The target is a bacterial FecR domain-containing protein, and the sequence used here may represent a single domain of it. The binding site centres on the strand that runs from T141 to V146. Neighbouring strand residues (S79, T110, A112, V114, T130, L135 and G136) and loop residues (G81, P82, T132, V137, R138 and T140) complete it.Target sequence: MRLALWLAAAVLTATAGVSWAAETSPIAQIKKVTGQAAVLRSGDRRPARVGDMLFVKDVIETGPDGGIGIIFIDNTVFSAGPSSQIALDEFQFDSNDFRGAMLADMRQGTLAVVSGDIARSTPGAMKLRTPTAILGVRGTTFAVQVYGDH

The binder is a nanobody (VHH) of 125 residues, numbered sequentially along the chain rather than by an antibody scheme.

Starting binder: QVQLQESGGGLVQPGGSLRLSCAASGFTFSIFAMGWFRQAPGKEREFVAASLLRVPFTNYADSVKGRFTISTDNAKNTVYLQMNSLNSGDTAVYYCAASTSGIIDLGNEDSYRYWGQGTQVTVSS

Predicted complex (target, then binder):
Amino acid sequence: MRLALWLAAAVLTATAGVSWAAETSPIAQIKKVTGQAAVLRSGDRRPARVGDMLFVKDVIETGPDGGIGIIFIDNTVFSAGPSSQIALDEFQFDSNDFRGAMLADMRQGTLAVVSGDIARSTPGAMKLRTPTAILGVRGTTFAVQVYGDH
Amino acid sequence: QVQLQESGGGLVQPGGSLRLSCAASGFTFSIFAMGWFRQAPGKEREFVAASLLRVPFTNYADSVKGRFTISTDNAKNTVYLQMNSLNSGDTAVYYCAASTSGIIDLGNEDSYRYWGQGTQVTVSS
């Protein structure tokens, strides 16, 4: 006997899956770009531009003549020098009591930091990870250099 | 022999200007940062200004912001301090300092391993 075709259905236009927009809150903004600089997000590499918002898990990359300046929502300032690769692994900040945590992973290059409200309010809450150590940021103005491999 | 040599100190009237220089020689490792500290008679040595050598990243003591400018010549391993609008509170021996460490607190003298002998700056009418 003939099939009943159930056309009831079927719009499972398989949307690109359920995208969780959990990372829609920016943690920082790019304020300066020199030379070649890029942001890596979820496998996409895009040129860095002044005014671009940054999110947790973004990776900042600079070329041999590149530089990037970044201001976080807690007023921390990052200045990345040439040939840098820096991942923004953790950022949590409560503007009411300035509690929070920040972890940046310096894989190579030069990073200069002006401390913001997280580091000033809670010593050791801002950390820089390098291939050899995790450094708690102390004081108001720090710089770290991690040599790259050839 | 590792050496930091300051120059450019002297006597100047209030409101005047001086330019200090510090040349580094004898280093076998790259210099990461250079800076200036000063010590007035009877006082602790205090931070003035510092810069990374290859990256234009600077730090200034609050008492000199807007009046002093640090600059670098990486090809010569040299740091300069342009001092404008000098007053009697700027009278001190000025010391050049350098670090080859890849980790530095720019305003903390303990971050700097290498030091010059100092140059006298005197602001007097």

All structures and binding effects described here are computed, not measured. In the starting model, the binder's CDR3 runs alongside the target strand and pairs with it through backbone hydrogen bonds, while CDR1 and CDR2 rest on the adjacent surface. Each candidate makes one swap in the best design so far and is compared with that design.

## Candidate 1: F32M

Binder F32, in CDR1, packs against target T110, A143, V144 and Q145. Replacing it with methionine is predicted to diminish binding sharply, and the starting design stays. M32 still reaches A143, V144 and Q145 but loses T110, and binder I104 stops packing on A143. A thin, flexible chain probably cannot cover this patch as a flat ring does.

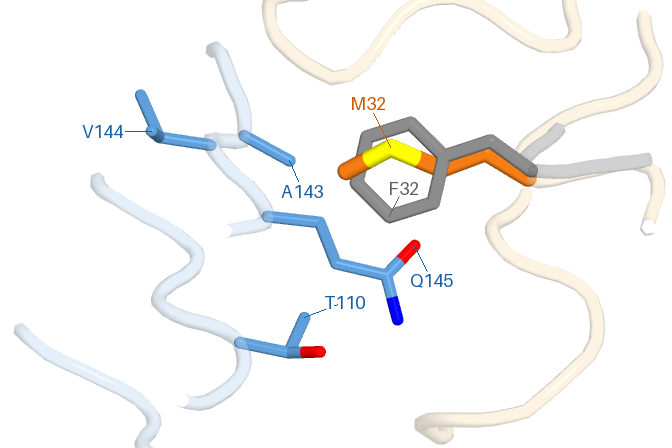
F32M beside target T110, A143, V144 and Q145, with the old side chain in gray, the new one in orange and target residues in blue. In every panel, a dashed line is a polar contact in that particular model; the text goes by what most predictions agree on, which may be fewer bonds.

## Candidate 2: F32Y

This swap adds a hydroxyl to the binder ring that lies on target T110 and A143 to Q145. The candidate scores far below the starting design and is dropped. It yields no reliable bound structure, so its contacts cannot be read. The tip of the ring may have no room for a hydroxyl, or no partner to make up for burying one.

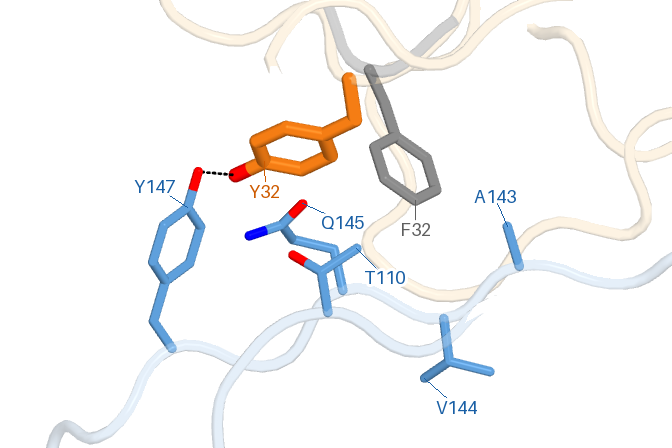
F32Y with target T110, A143, V144, Q145 and Y147.

## Candidate 3: I104Y

Binder I104, in CDR3, forms a backbone-to-backbone hydrogen bond with target A143 and also packs against it. With tyrosine here, predicted affinity falls steeply, so isoleucine remains. The model cannot place the binder with confidence. A large ring may crowd the space over A143 and keep the two backbones from pairing.

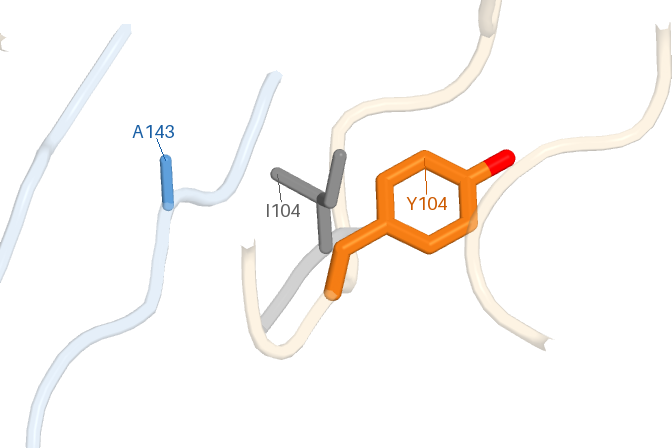
I104Y next to target A143.

## Candidate 4: F32H

Histidine puts a smaller, polar ring in place of binder F32 and its contacts with target T110, A143, V144 and Q145. This is expected to hurt badly, and the swap is discarded. Again no trustworthy pose emerges. Being aromatic is apparently not enough here: the patch seems to prefer a wholly nonpolar ring.

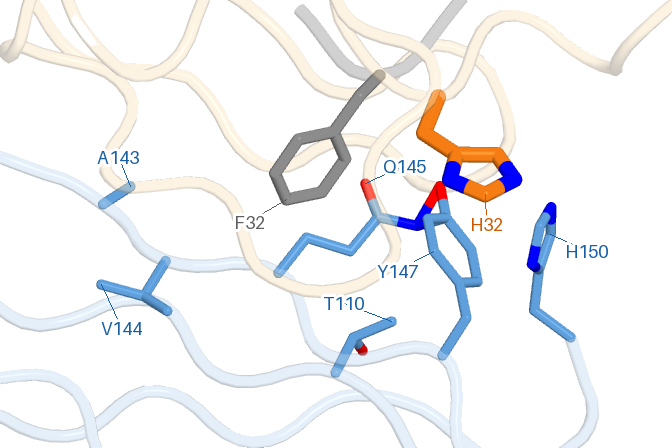
F32H among target T110, A143, V144, Q145, Y147 and H150.

## Candidate 5: D105Y

Binder D105, in CDR3, only grazes target R138, G139, T141 and F142. The tyrosine candidate is predicted to bind more tightly and becomes the best design so far. Y105 packs against T140 and F142, and its binder neighbour L106 gains contact with F142 too. The likely benefit is that a broad ring covers the hydrophobic F142, which a short, charged side chain is poorly suited to do.

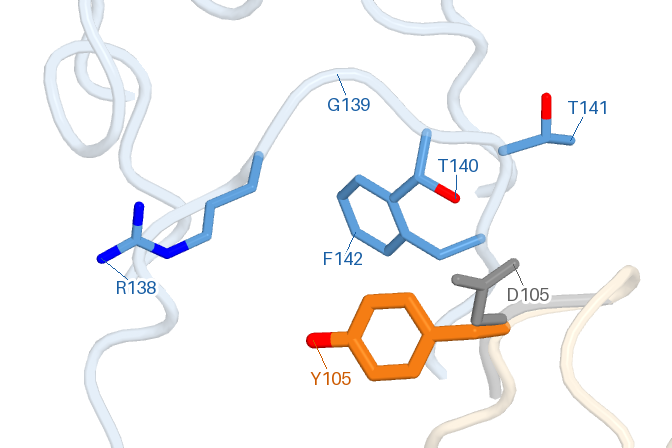
D105Y with target R138, G139, T140, T141 and F142.

## Candidate 6: I104F

In the design carrying Y105, phenylalanine replaces binder I104, which hydrogen-bonds through its backbone to target A143 and packs on it. The result scores far below the best design so far and is not kept. As with tyrosine, the bound arrangement is too uncertain to interpret. Since this ring has no hydroxyl, the shared problem is probably bulk or shape rather than polarity.

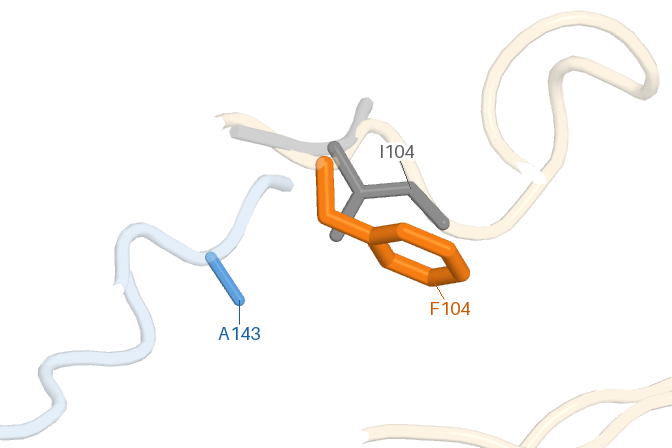
I104F next to target A143.

## Candidate 7: I104V

Valine shortens binder I104 by one carbon at its backbone pairing and side-chain contact with target A143. Predicted affinity rises, and V104 is carried forward along with Y105. Both interactions with A143 persist, so the contacts alone do not explain the gain. Valine keeps the branch at the beta carbon, which favors a strand conformation, and its smaller size may fit more comfortably.

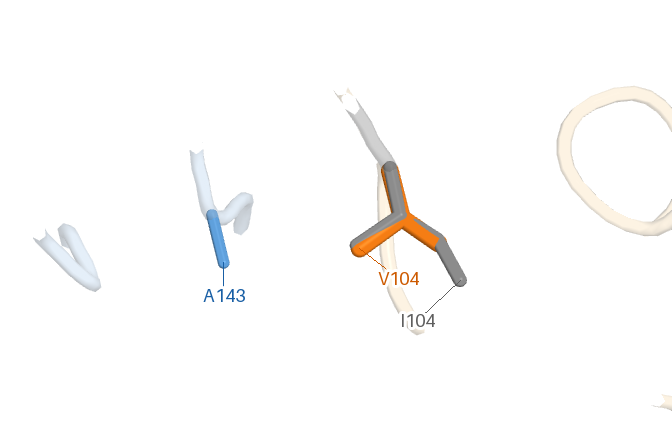
I104V beside target A143.

## Candidate 8: I103Y

Binder I103, in CDR3, packs against target L135 and V144. A tyrosine in its place is predicted to bind more weakly, so I103 stays. Y103 keeps both partners and adds F142, which shows that touching more residues need not mean a better fit. A rigid ring with a polar tip may suit this hydrophobic patch less well than an aliphatic side chain.

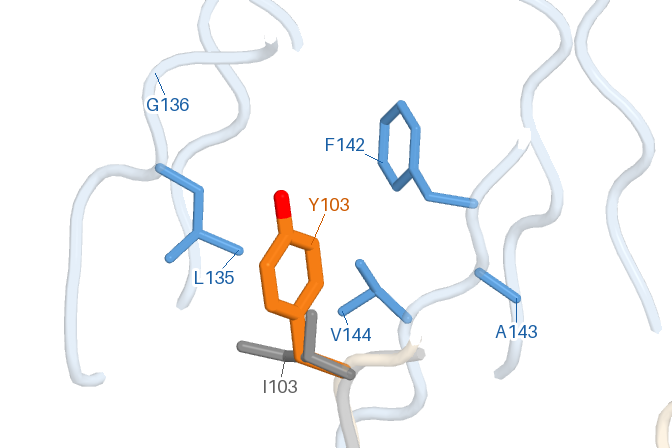
I103Y with target L135, G136, F142, A143 and V144.

## Candidate 9: V104L

Leucine replaces binder V104, which pairs its backbone with target A143 and packs against that residue. The swap is predicted to diminish binding greatly, and valine is retained. L104 keeps the hydrogen bond but loses the packing. Leucine has the same atoms as isoleucine but branches farther from the backbone. Taken with the aromatic swaps, this suggests that the position needs a compact, beta-branched side chain.

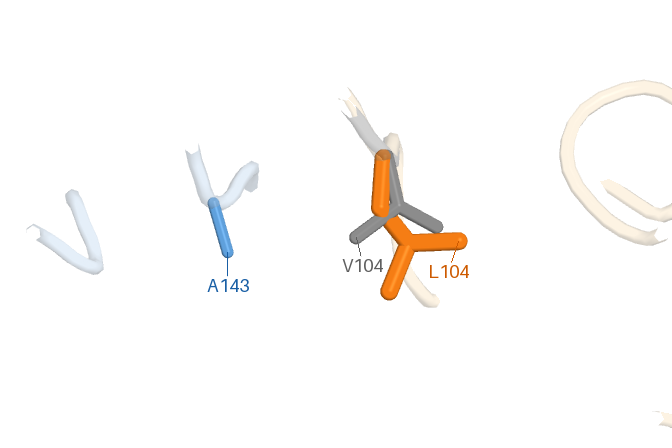
V104L beside target A143.

## Candidate 10: F57Y

Binder F57, in CDR2, rests on target A112, V114 and T141. Its tyrosine version scores below the best design so far and is set aside. Y57 touches S79 and A112 but leaves V114 and T141. Other binder residues lose packing as well: N59 on T141, V104 on A143 and L106 on F142. The hydroxyl probably shifts the ring off its largely nonpolar seat, and that shift may loosen CDR3.

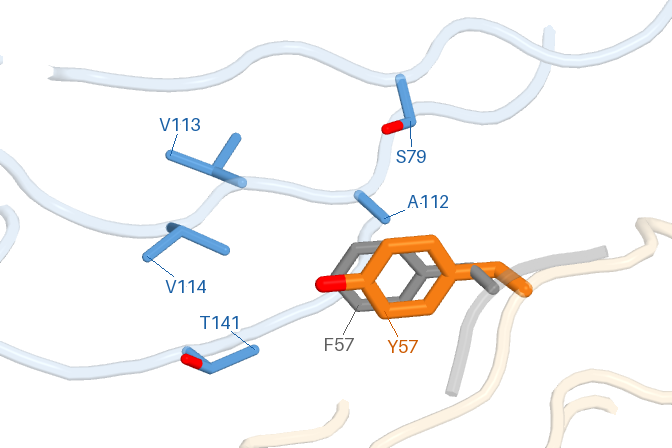
F57Y with target S79, A112, V113, V114 and T141.

## Candidate 11: F32Y

Tyrosine is tried again for binder F32, which covers target T110, A143, V144 and Q145, this time with V104 and Y105 present. Predicted affinity falls a long way, and F32 stays. Once more the model finds no dependable pose. The changes in CDR3 do not appear to make a hydroxyl at this position any easier to accommodate.

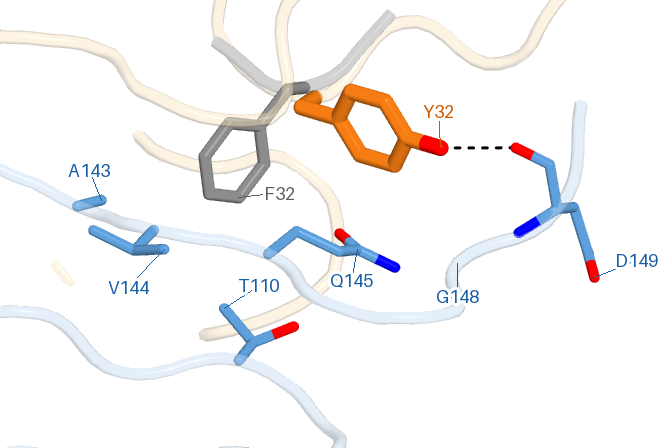
F32Y among target T110, A143, V144, Q145, G148 and D149.

## Candidate 12: I103D

Aspartate brings a negative charge to binder position 103, where isoleucine packs on target L135 and V144. The swap is expected to hurt and is not adopted. D103 lies against L135, F142 and V144. Elsewhere in the binder, Y105 gains a hydrogen bond to the backbone of target G136, L106 trades packing on F142 for T141, and V55 loses G81. The cost of stripping water from a carboxylate among hydrophobic residues probably outweighs the new bond.

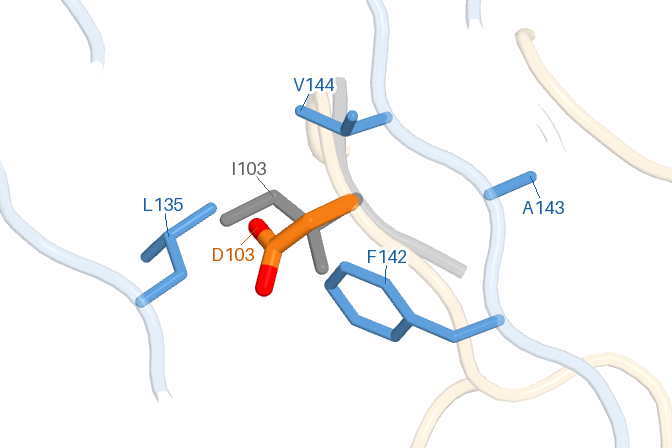
I103D with target L135, F142, A143 and V144.

## Candidate 13: G102Q

Binder G102, in CDR3, meets the target through a backbone-to-backbone hydrogen bond with Q145. Glutamine here is predicted to boost binding, and Q102 joins V104 and Y105 in the best design so far. The original bond survives, and the new side chain adds a hydrogen bond to the backbone of Q145. The backbone of binder S101 now bonds to Q145 as well. These bonds likely secure this end of the paired strands, and replacing glycine may also make the loop less floppy.

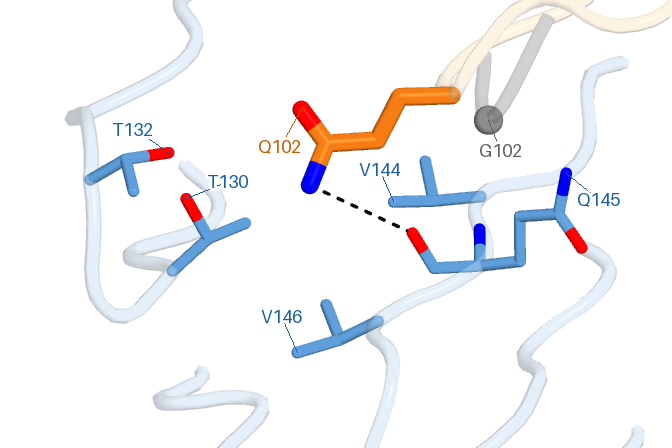
G102Q with target T130, T132, V144, Q145 and V146.

## Candidate 14: F32H

With Q102 now in place, histidine again replaces binder F32 over target T110, A143, V144 and Q145. The candidate is predicted to bind much more weakly, so phenylalanine remains. This time the contacts can be read. H32 keeps only Q145 of the old partners and forms a hydrogen bond with target Y147, while binder S101 loses its bond to Q145. The polar ring seems to give up the patch that phenylalanine covers, and the bond to Y147 does not compensate.

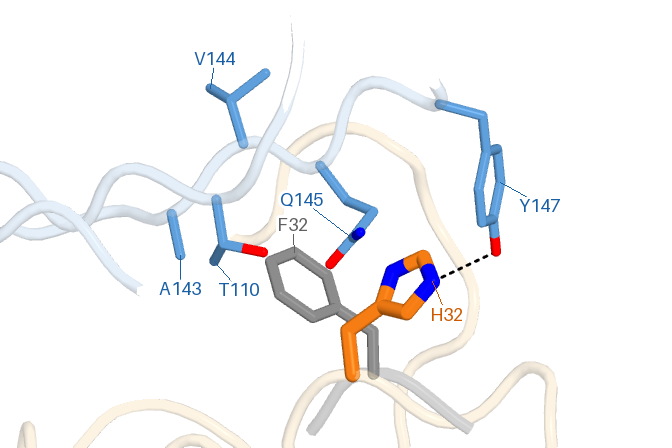
F32H with target T110, A143, V144, Q145 and Y147.

## Candidate 15: I103L

In the best design so far, binder I103 now packs on target F142 and V144. Exchanging it for leucine leaves predicted affinity about level, and isoleucine is kept. L103 has the same partners. Binder Y105 gains a hydrogen bond to the backbone of target R138, while V104 loses its packing on A143. Given the tyrosine and aspartate results, this position seems to want a medium aliphatic side chain, with little preference for where it branches.

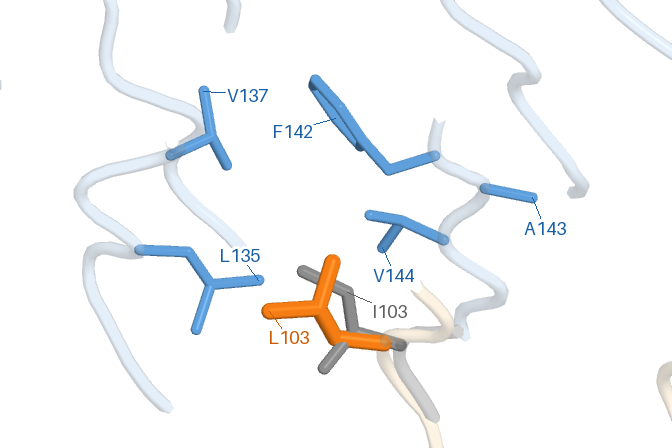
I103L with target L135, V137, F142, A143 and V144.

## Candidate 16: L106I

Binder L106, in CDR3, pairs its backbone with target T141 and packs against T141 and F142. The isoleucine candidate scores about the same as the best design so far, which stays unchanged. I106 preserves all of those interactions. Elsewhere, binder V55 picks up target S79, while N59 loses T141 and V104 loses its packing on A143. Either isomer appears able to supply the hydrophobic surface needed here.

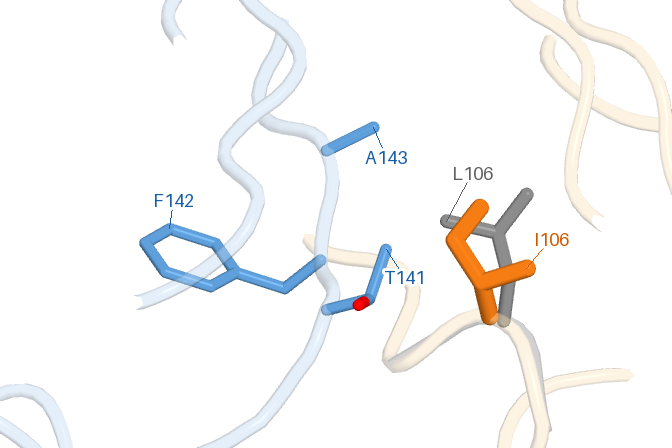
L106I with target T141, F142 and A143.

## The final design

The best design overall is candidate 13, which carries G102Q, I104V and D105Y. It scores far above the starting design, and its interface is predicted with confidence.

Final binder: QVQLQESGGGLVQPGGSLRLSCAASGFTFSIFAMGWFRQAPGKEREFVAASLLRVPFTNYADSVKGRFTISTDNAKNTVYLQMNSLNSGDTAVYYCAASTSQIVYLGNEDSYRYWGQGTQVTVSS

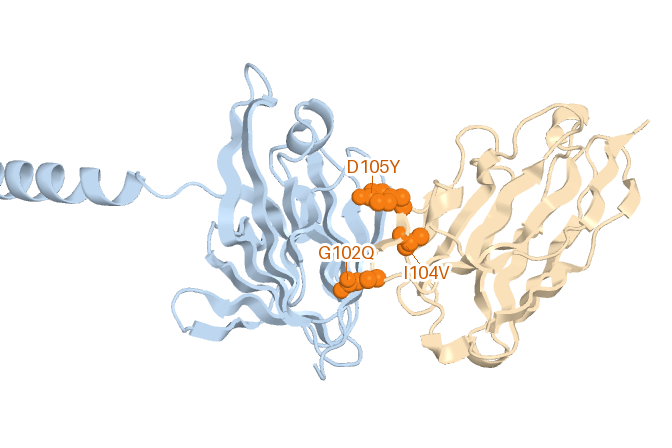
The whole final complex, with the target in pale blue, the binder in pale orange and the side chains that differ from the start as orange spheres.

## What this target wants

The predictions favor a CDR3 that pairs like an extra strand with the target, with the backbones of binder residues 102, 104 and 106 bonded to target Q145, A143 and T141. Along this stretch, glutamine at 102 adds a side-chain hydrogen bond, and isoleucine or leucine serves at both 103 and 106. Position 104 favors a small beta-branched residue, with valine ahead of isoleucine. At 105, tyrosine does better than aspartate, and in the final model it packs on target R138, T140 and F142.

Outside CDR3, the predictions favor phenylalanine at binder 32, over target T110 and A143 to Q145, and at binder 57, over A112, V114 and T141. Binder L52, V55 and N59 also pack on the target but were not varied.

The swaps to avoid are methionine, tyrosine or histidine at 32 and leucine or an aromatic ring at 104, all of which carry large predicted losses. Tyrosine at 57, and tyrosine or aspartate at 103, are also expected to weaken binding, though less severely.